Minibinder variants against an Enterobacterales toxin

A lone tyrosine sits in the middle of the binding site on this toxin from Enterobacterales, on a helical surface where a patch of leucines is bordered by glutamates. The binder is an 89-residue minibinder that meets the site with its first two helices. Every structure and every verdict on binding here comes from computation, not measurement.

Target sequence: MKLTPLAQEDMESIYLYGLLNFGEEAAERYLSKLENTFSTIAQYRVGTERHEIGRGIYSLPVSSHVIFFLYEVDTVIIVRILHQSQDAVRHLRWI

Starting binder sequence: SMDQTVEVLFEIVDKQKARAETIDPEANRGEVEELVTMTGRLMALVRRLLLRLDEAGDDSAQVREWVRKLKRALALFEEYYREFKAMLN

Modelled complex:
């Protein structure tokens, strides 16, 4: 399982937002939930295929965010982690 | 803001210092593991903040002060990361 540079930035932004608004314990729990979901995606074939965003892109909602990812032969690539209020087509159409 | 971010990071540093001085790791192994995980995430966050500031190329006095404080916070988190990791061995 691998995160793109943009997905790493998404993770960092989510963590910082949590630290500033909800405190370190809440931010830590949320990041752990996201990471556990990454493990689930890597272990099982889950999520919904999103052809309108791009060929082979899948999505899976987690709480307030949606994970966007693709399956490769030997790994899963986490492409973006966007808040549910964000326009996924706008943010992902250049990938 | 970056001022708010730096303030929160140092509040966390102070909490980690106090906890490292008081924790009984044999009785609280789960908490030590959580502290290692959280400190690792904080180090990664601070390194990325420093990288973003460096990439912006702004050499104003304000940015230099933020960089100085972030480097100090990073060094302290690295110290507590090592301390908490050692408690698990």
């Amino acid at each position: 399982m691998k995160l793109t540079p943009l997905a790493q930035e998404d993770m960092e932004s989510i963590y910082l937002y949590g630290l500033l608004n909800f405190g370190e314990e809440a931010a830590e729990r949320y990041l752990s939930k996201l990471e556990n979901t990454f493990s689930t995606i890597a272990q099982y074939r889950v999520g919904t295929e999103r052809h309108e965003i791009g060929r082979g892109i899948y999505s899976l909602p987690v709480s307030s965010h949606v994970i966007f990812f693709l399956y490769e032969v030997d790994t899963v690539i986490i492409v973006r982690i966007l808040h549910q209020s964000q326009d996924a087509v706008r943010h992902l159409r250049w990938i | 803001s970056m001022d708010q971010t730096v303030e929160v990071l140092f509040e966390i540093v102070d909490k980690q210092k106090a906890r490292a001085e008081t924790i009984d790791p044999e009785a609280n192994r789960g908490e030590v593991e959580e502290l290692v995980t959280m400190t690792g995430r904080l180090m990664a966050l601070v390194r990325r903040l420093l990288l973003r500031l460096d990439e912006a190329g702004d050499d104003s006095a304000q940015v230099r002060e933020w960089v100085r404080k972030l480097k100090r916070a990073l060094a302290l988190f690295e110290e507590y990361y090592r301390e908490f990791k050692a408690m698990l061995n």

At the start, binder helix 2 lays M38, R41, L42, L45, R48 and R52 along the surface around target Y15, while helix 1 reaches target L20 and E24. Each mutant is made from and compared with the baseline, meaning the best design up to that point.

The M38->L substitution reduces predicted affinity for the target. In the baseline, this helix 2 methionine rests against target E24 and E28. The mutant cannot be placed reliably on the target, so its contacts are unknown, but a branched hydrocarbon may suit two carboxylates even less than a flexible methionine does. The baseline stays as it is.

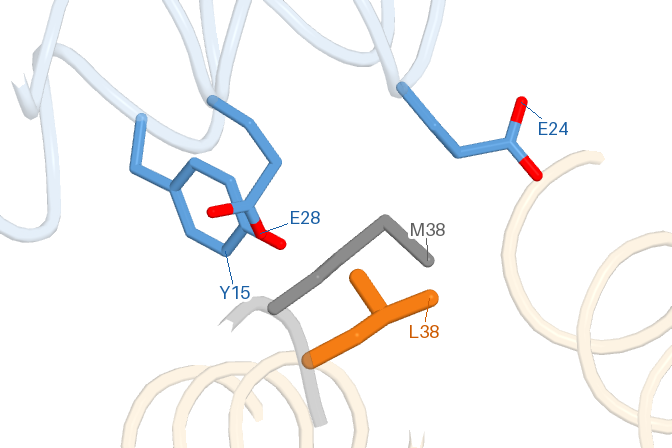
Binder M38->L near target Y15, E24 and E28, with the old side chain in gray, the new one in orange and target residues in blue. Each close-up shows one of several predicted models, with close polar atoms joined by dashes; some don't hold up in repeat predictions, and the text doesn't count them.

Applied to the baseline, R41->T strongly disfavors binding in the model. From helix 2, the arginine lies against target Y15, E28 and L31, forms salt bridges with E28 and E35, and hydrogen-bonds to S32. No dependable bound arrangement emerges for the mutant. Threonine is presumably too short to cover the tyrosine, and it has no charge to offer the glutamates. R41 is kept.

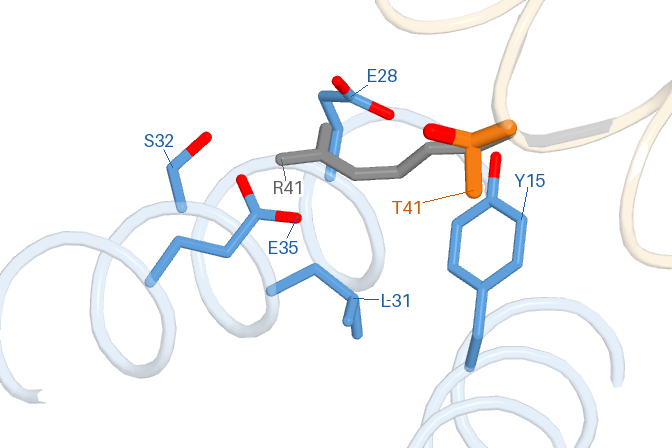
R41->T laid onto the baseline's pose, with target Y15, E28, L31, S32 and E35.

Per the model, L42->A probably lowers affinity by a wide margin. The leucine, next along helix 2, sits against target Y15, and with alanine the binder's placement becomes uncertain. A single methyl group likely leaves bare a part of the ring that needs hydrophobic cover. The change is dropped.

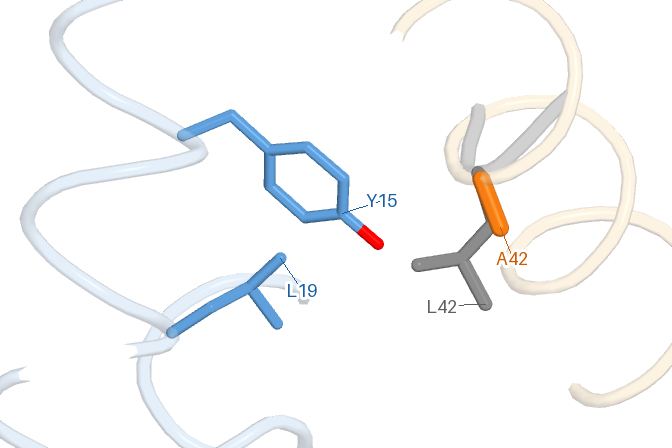
L42->A overlaid on the baseline's pose, beside target Y15 and L19.

As a result of M38->S, predicted affinity increases sharply. Where methionine touches both target E24 and E28, serine touches only E28, and binder R41 stops packing against E28 while keeping its salt bridge. The gain evidently does not come from added contact. More likely, a small polar side chain lets these glutamates stay hydrated and uncrowded, which neither methionine nor leucine would do. This mutant becomes the baseline.

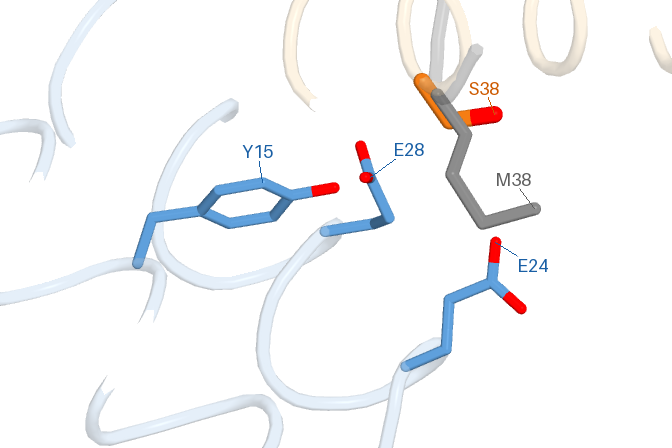
M38->S with target Y15, E24 and E28.

The L42->W mutant is predicted to bind far less strongly than the baseline. Leucine's contact with target Y15 gives way to a complex too uncertain to read. Taken with the alanine result, this suggests a space of limited size beside the tyrosine, which a methyl underfills and an indole overfills. Leucine stays.

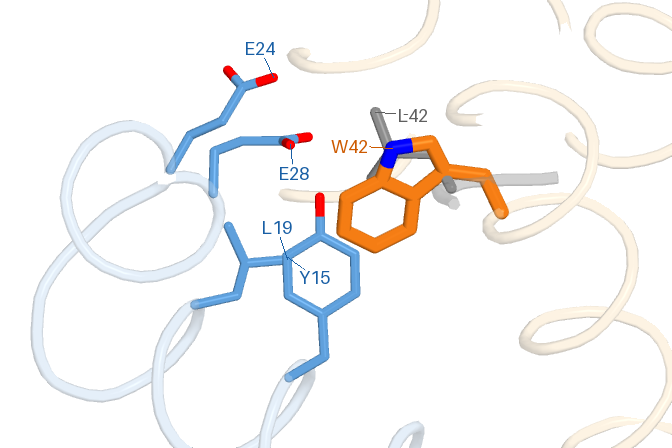
L42->W among target Y15, L19, E24 and E28.

With L49->Y, modelled binding suffers badly. The helix 2 leucine only grazes target L16, whereas tyrosine packs against it. Elsewhere, binder Q4 leaves target L20, binder K15 loses its salt bridge to target E24, and binder R41 loses its hydrogen bond to target S32. The larger ring may gain its contact by nudging the rest of the binder out of position. It is not carried forward.

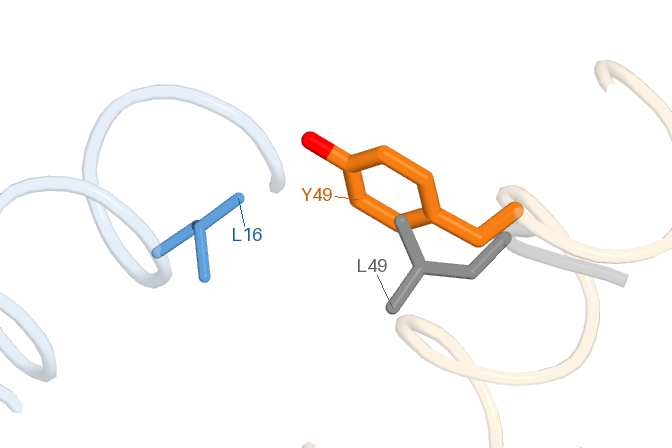
L49->Y next to target L16.

The R41->L substitution greatly reduces predicted affinity. In the baseline, arginine covers target Y15 and L31, pairs with E28 and E35, and hydrogen-bonds to S32 and the E28 backbone. The mutant has no trustworthy pose. Leucine could in principle supply some of the packing but none of the polar bonds, so, as with threonine, the missing reach and charge are the likely cause. R41 remains.

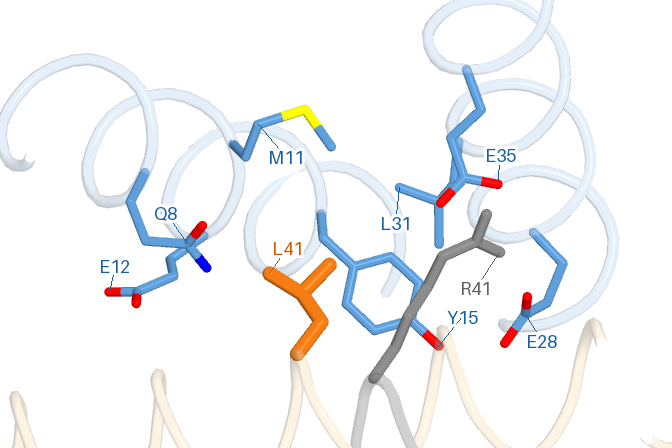
R41->L with target Q8, M11, E12, Y15, E28, L31 and E35.

Applied together to the baseline, I12->L, Q16->K and L49->Q are about neutral for predicted binding. On helix 1, binder L12 lies against target E24 as isoleucine does, and binder K16 gains a salt bridge to E24 where glutamine has no lasting contact. On helix 2, Q49 skims target L16 just as leucine does. Binder R41 regains packing on target E28 but loses its hydrogen bond to S32. The effects may be small or may cancel, and the baseline is unchanged.

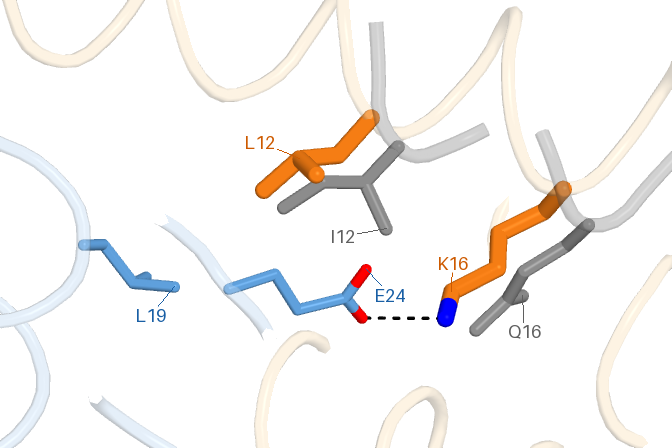
I12->L and Q16->K near target L19 and E24.

Per the model, L45->V probably boosts affinity. This helix 2 position keeps its contacts with target Y15 and L16 and adds target E12. Binder A44 now also meets target E12, and binder R48 packs against target E9. The shorter hydrophobic side chain may let this stretch of helix settle closer. Binder K15 loses its salt bridge to target E24 and binder R41 its hydrogen bond to target S32, so neither bond seems essential. V45 joins S38 in the baseline.

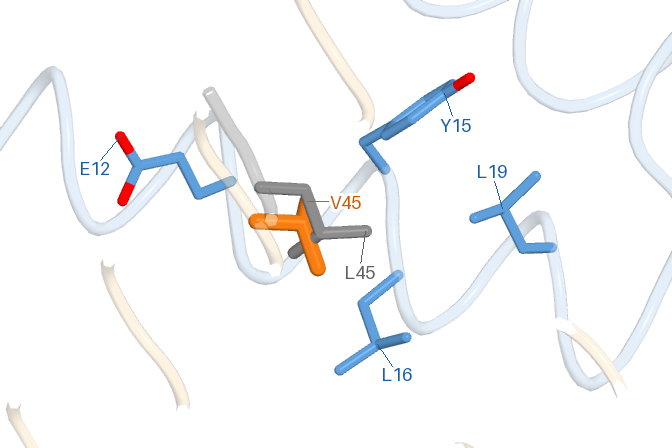
L45->V with target E12, Y15, L16 and L19.

As a result of R48->N, computed affinity decreases. The helix 2 arginine lies along target E9 and forms salt bridges with both E9 and E12, while asparagine only brushes E12. A short, neutral amide apparently cannot replace a long cation between these two acids. The baseline keeps R48.

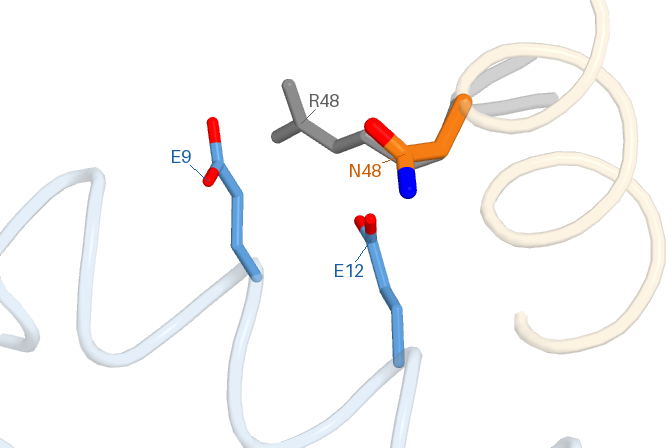
R48->N beside target E9 and E12.

The mutant carrying I12->A, S38->R and R52->I is expected to bind much less strongly than the baseline. Binder A12 gives up isoleucine's contact with target E24, and binder I52 gives up a salt bridge to target E9. Binder R38 rests on target E24 and E28 and pairs with E24 and E25, while binder K15 and R19 also gain salt bridges to E24. The new charge pairs do not rescue the design. Lost contacts or crowding at position 38 could be responsible, but the effects cannot be separated, and all three changes are dropped.

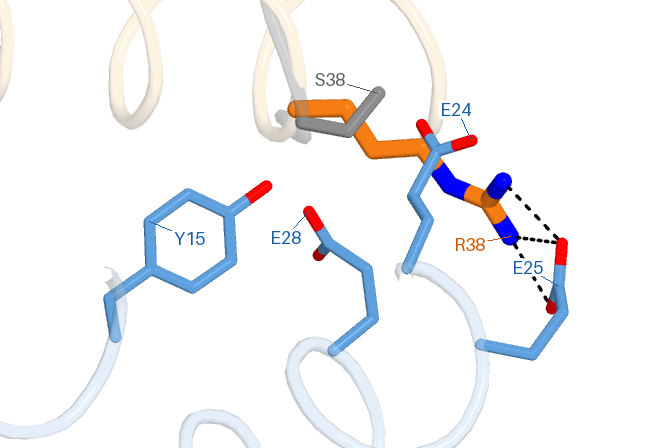
S38->R among target Y15, E24, E25 and E28.

With Q4->K, predicted binding is essentially unaffected. The glutamine, near the start of helix 1, lies against target L20, and lysine makes only glancing contact there. This peripheral packing seems to contribute little. The baseline is unchanged.

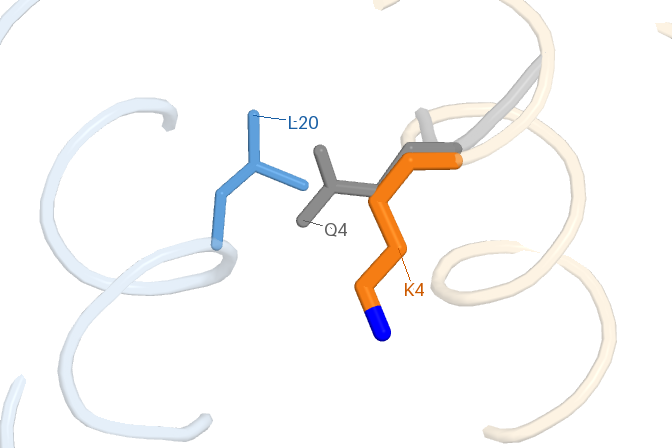
Q4->K next to target L20.

The combined T37->S, S38->L and L42->V substitutions sharply reduce predicted affinity. In the baseline, binder T37 grazes target E28, binder S38 sits against it, and binder L42 covers target Y15. The mutant's placement is too doubtful to yield contacts. Leucine at 38 and a smaller residue at 42 both echo earlier unfavorable mutants, though neither is isolated here. None of the three is kept.

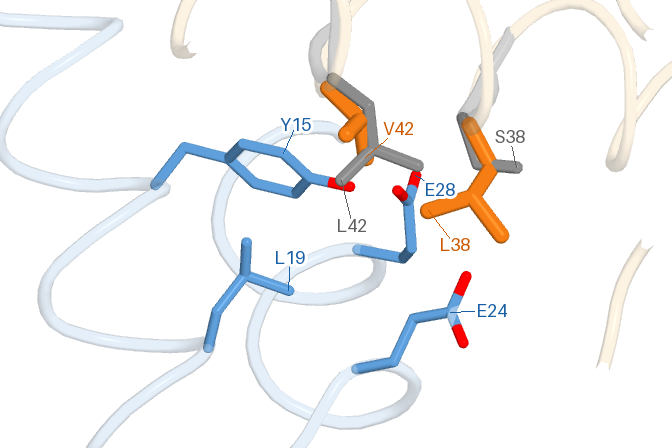
S38->L and L42->V laid onto the baseline's pose, with target Y15, L19, E24 and E28.

Applied to the baseline, S38->T disfavors modelled binding. Threonine keeps serine's contact with target E28 and adds a hydrogen bond to it, and binder K15 recovers its salt bridge to target E24. These contacts do not explain the loss. One possibility, consistent with the other residues tried here, is that even an extra methyl group is too much bulk. Serine stays.

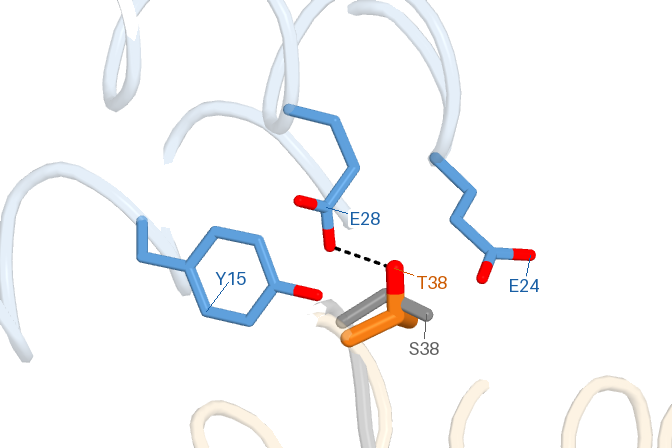
S38->T with target Y15, E24 and E28.

Per the model, T5->W, A44->N and R48->S together probably lower affinity a great deal. Beforehand, binder T5 on helix 1 lightly touches target L16 and L20, binder A44 meets target E12, and binder R48 bridges target E9 and E12. Afterward there is no reliable pose. Losing the arginine plausibly contributes, given R48->N, but the larger side chains at 5 and 44 may add to the cost. The set is discarded.

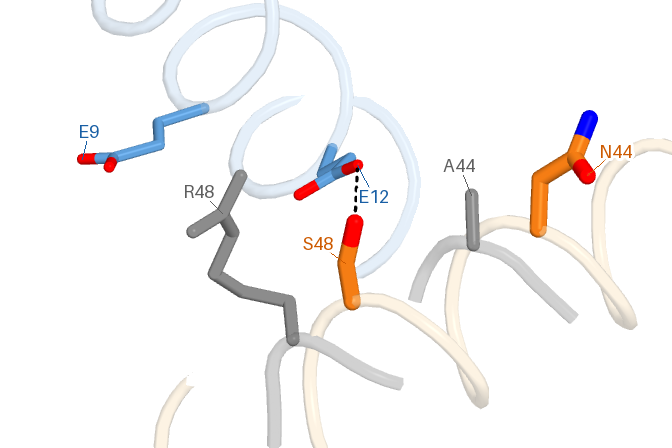
R48->S and A44->N beside target E9 and E12.

As a result of Q4->K, I12->L and L42->M, predicted affinity increases. Binder K4 again loosens the contact with target L20. Binder L12 keeps target E24 and adds L19, binder M42 keeps target Y15 and adds E24, and binder R19 gains a salt bridge to E24. Methionine is close to leucine in size but more flexible, which may suit the limited space by the tyrosine. The first two changes have appeared in neutral mutants, but L42->M is never tried alone, so the gain belongs to the set. All three enter the baseline.

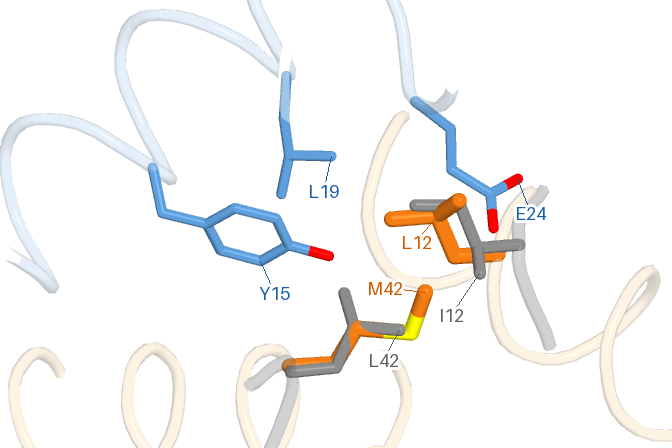
L42->M and I12->L with target Y15, L19 and E24.

The mutant with K15->R, A44->R and R48->E is predicted to bind far more weakly than the baseline. Before the changes, binder K15 scarcely reaches target E24, binder A44 rests on target E12, and binder R48 both packs and pairs with target E9 and E12. The mutant cannot be positioned with confidence. Glutamate at 48 would be expected to repel those acids, and arginine may not fit at 44, but their shares are unknown. The baseline stands.

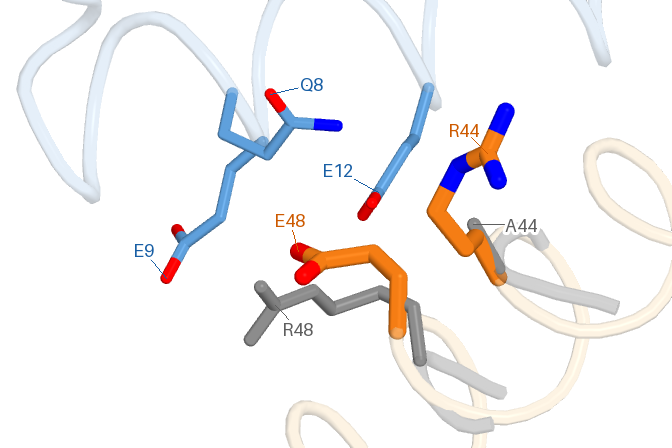
R48->E and A44->R near target Q8, E9 and E12.

The best design overall carries Q4->K, I12->L, M38->S, L42->M and L45->V. Its interface is modelled with confidence, and it is predicted to bind far better than the start.

Final binder sequence: SMDKTVEVLFELVDKQKARAETIDPEANRGEVEELVTSTGRMMAVVRRLLLRLDEAGDDSAQVREWVRKLKRALALFEEYYREFKAMLN

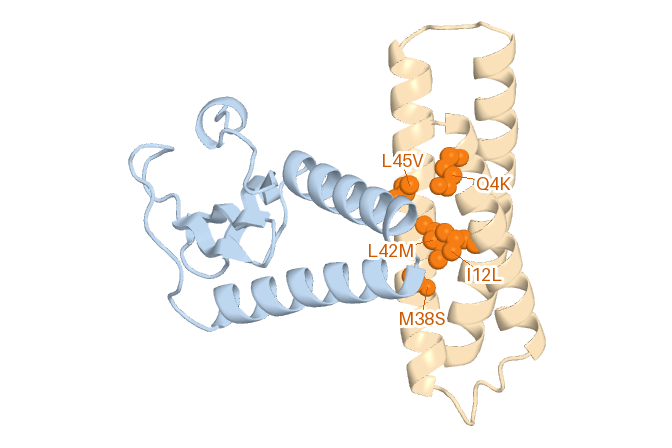
The whole final complex, with the target in pale blue, the binder in pale orange and the side chains that differ from the start as orange spheres.

The predictions favor a binder whose helix 2 covers target Y15 with moderately sized hydrophobic side chains and reaches the surrounding glutamates with arginines. Binder R41 does both jobs, lying on target Y15 and L31 while pairing with E28 and E35, and binder R48 pairs with target E9 and E12. Binder position 42 does well with leucine or methionine, position 45 prefers valine to leucine, and position 38 does best with a small, polar serine beside target E28. Helix 1 adds support through V8 on target L20, leucine or isoleucine at 12 against target E24, and R19 paired with that same glutamate.

The predictions argue against replacing either R41 or R48, putting anything larger than serine at 38, using a very small or very bulky residue at 42, or placing tyrosine at 49. Although the site is acidic, extra salt bridges do not by themselves improve predicted binding, and side-chain fit around the target's tyrosine appears to matter as much as charge.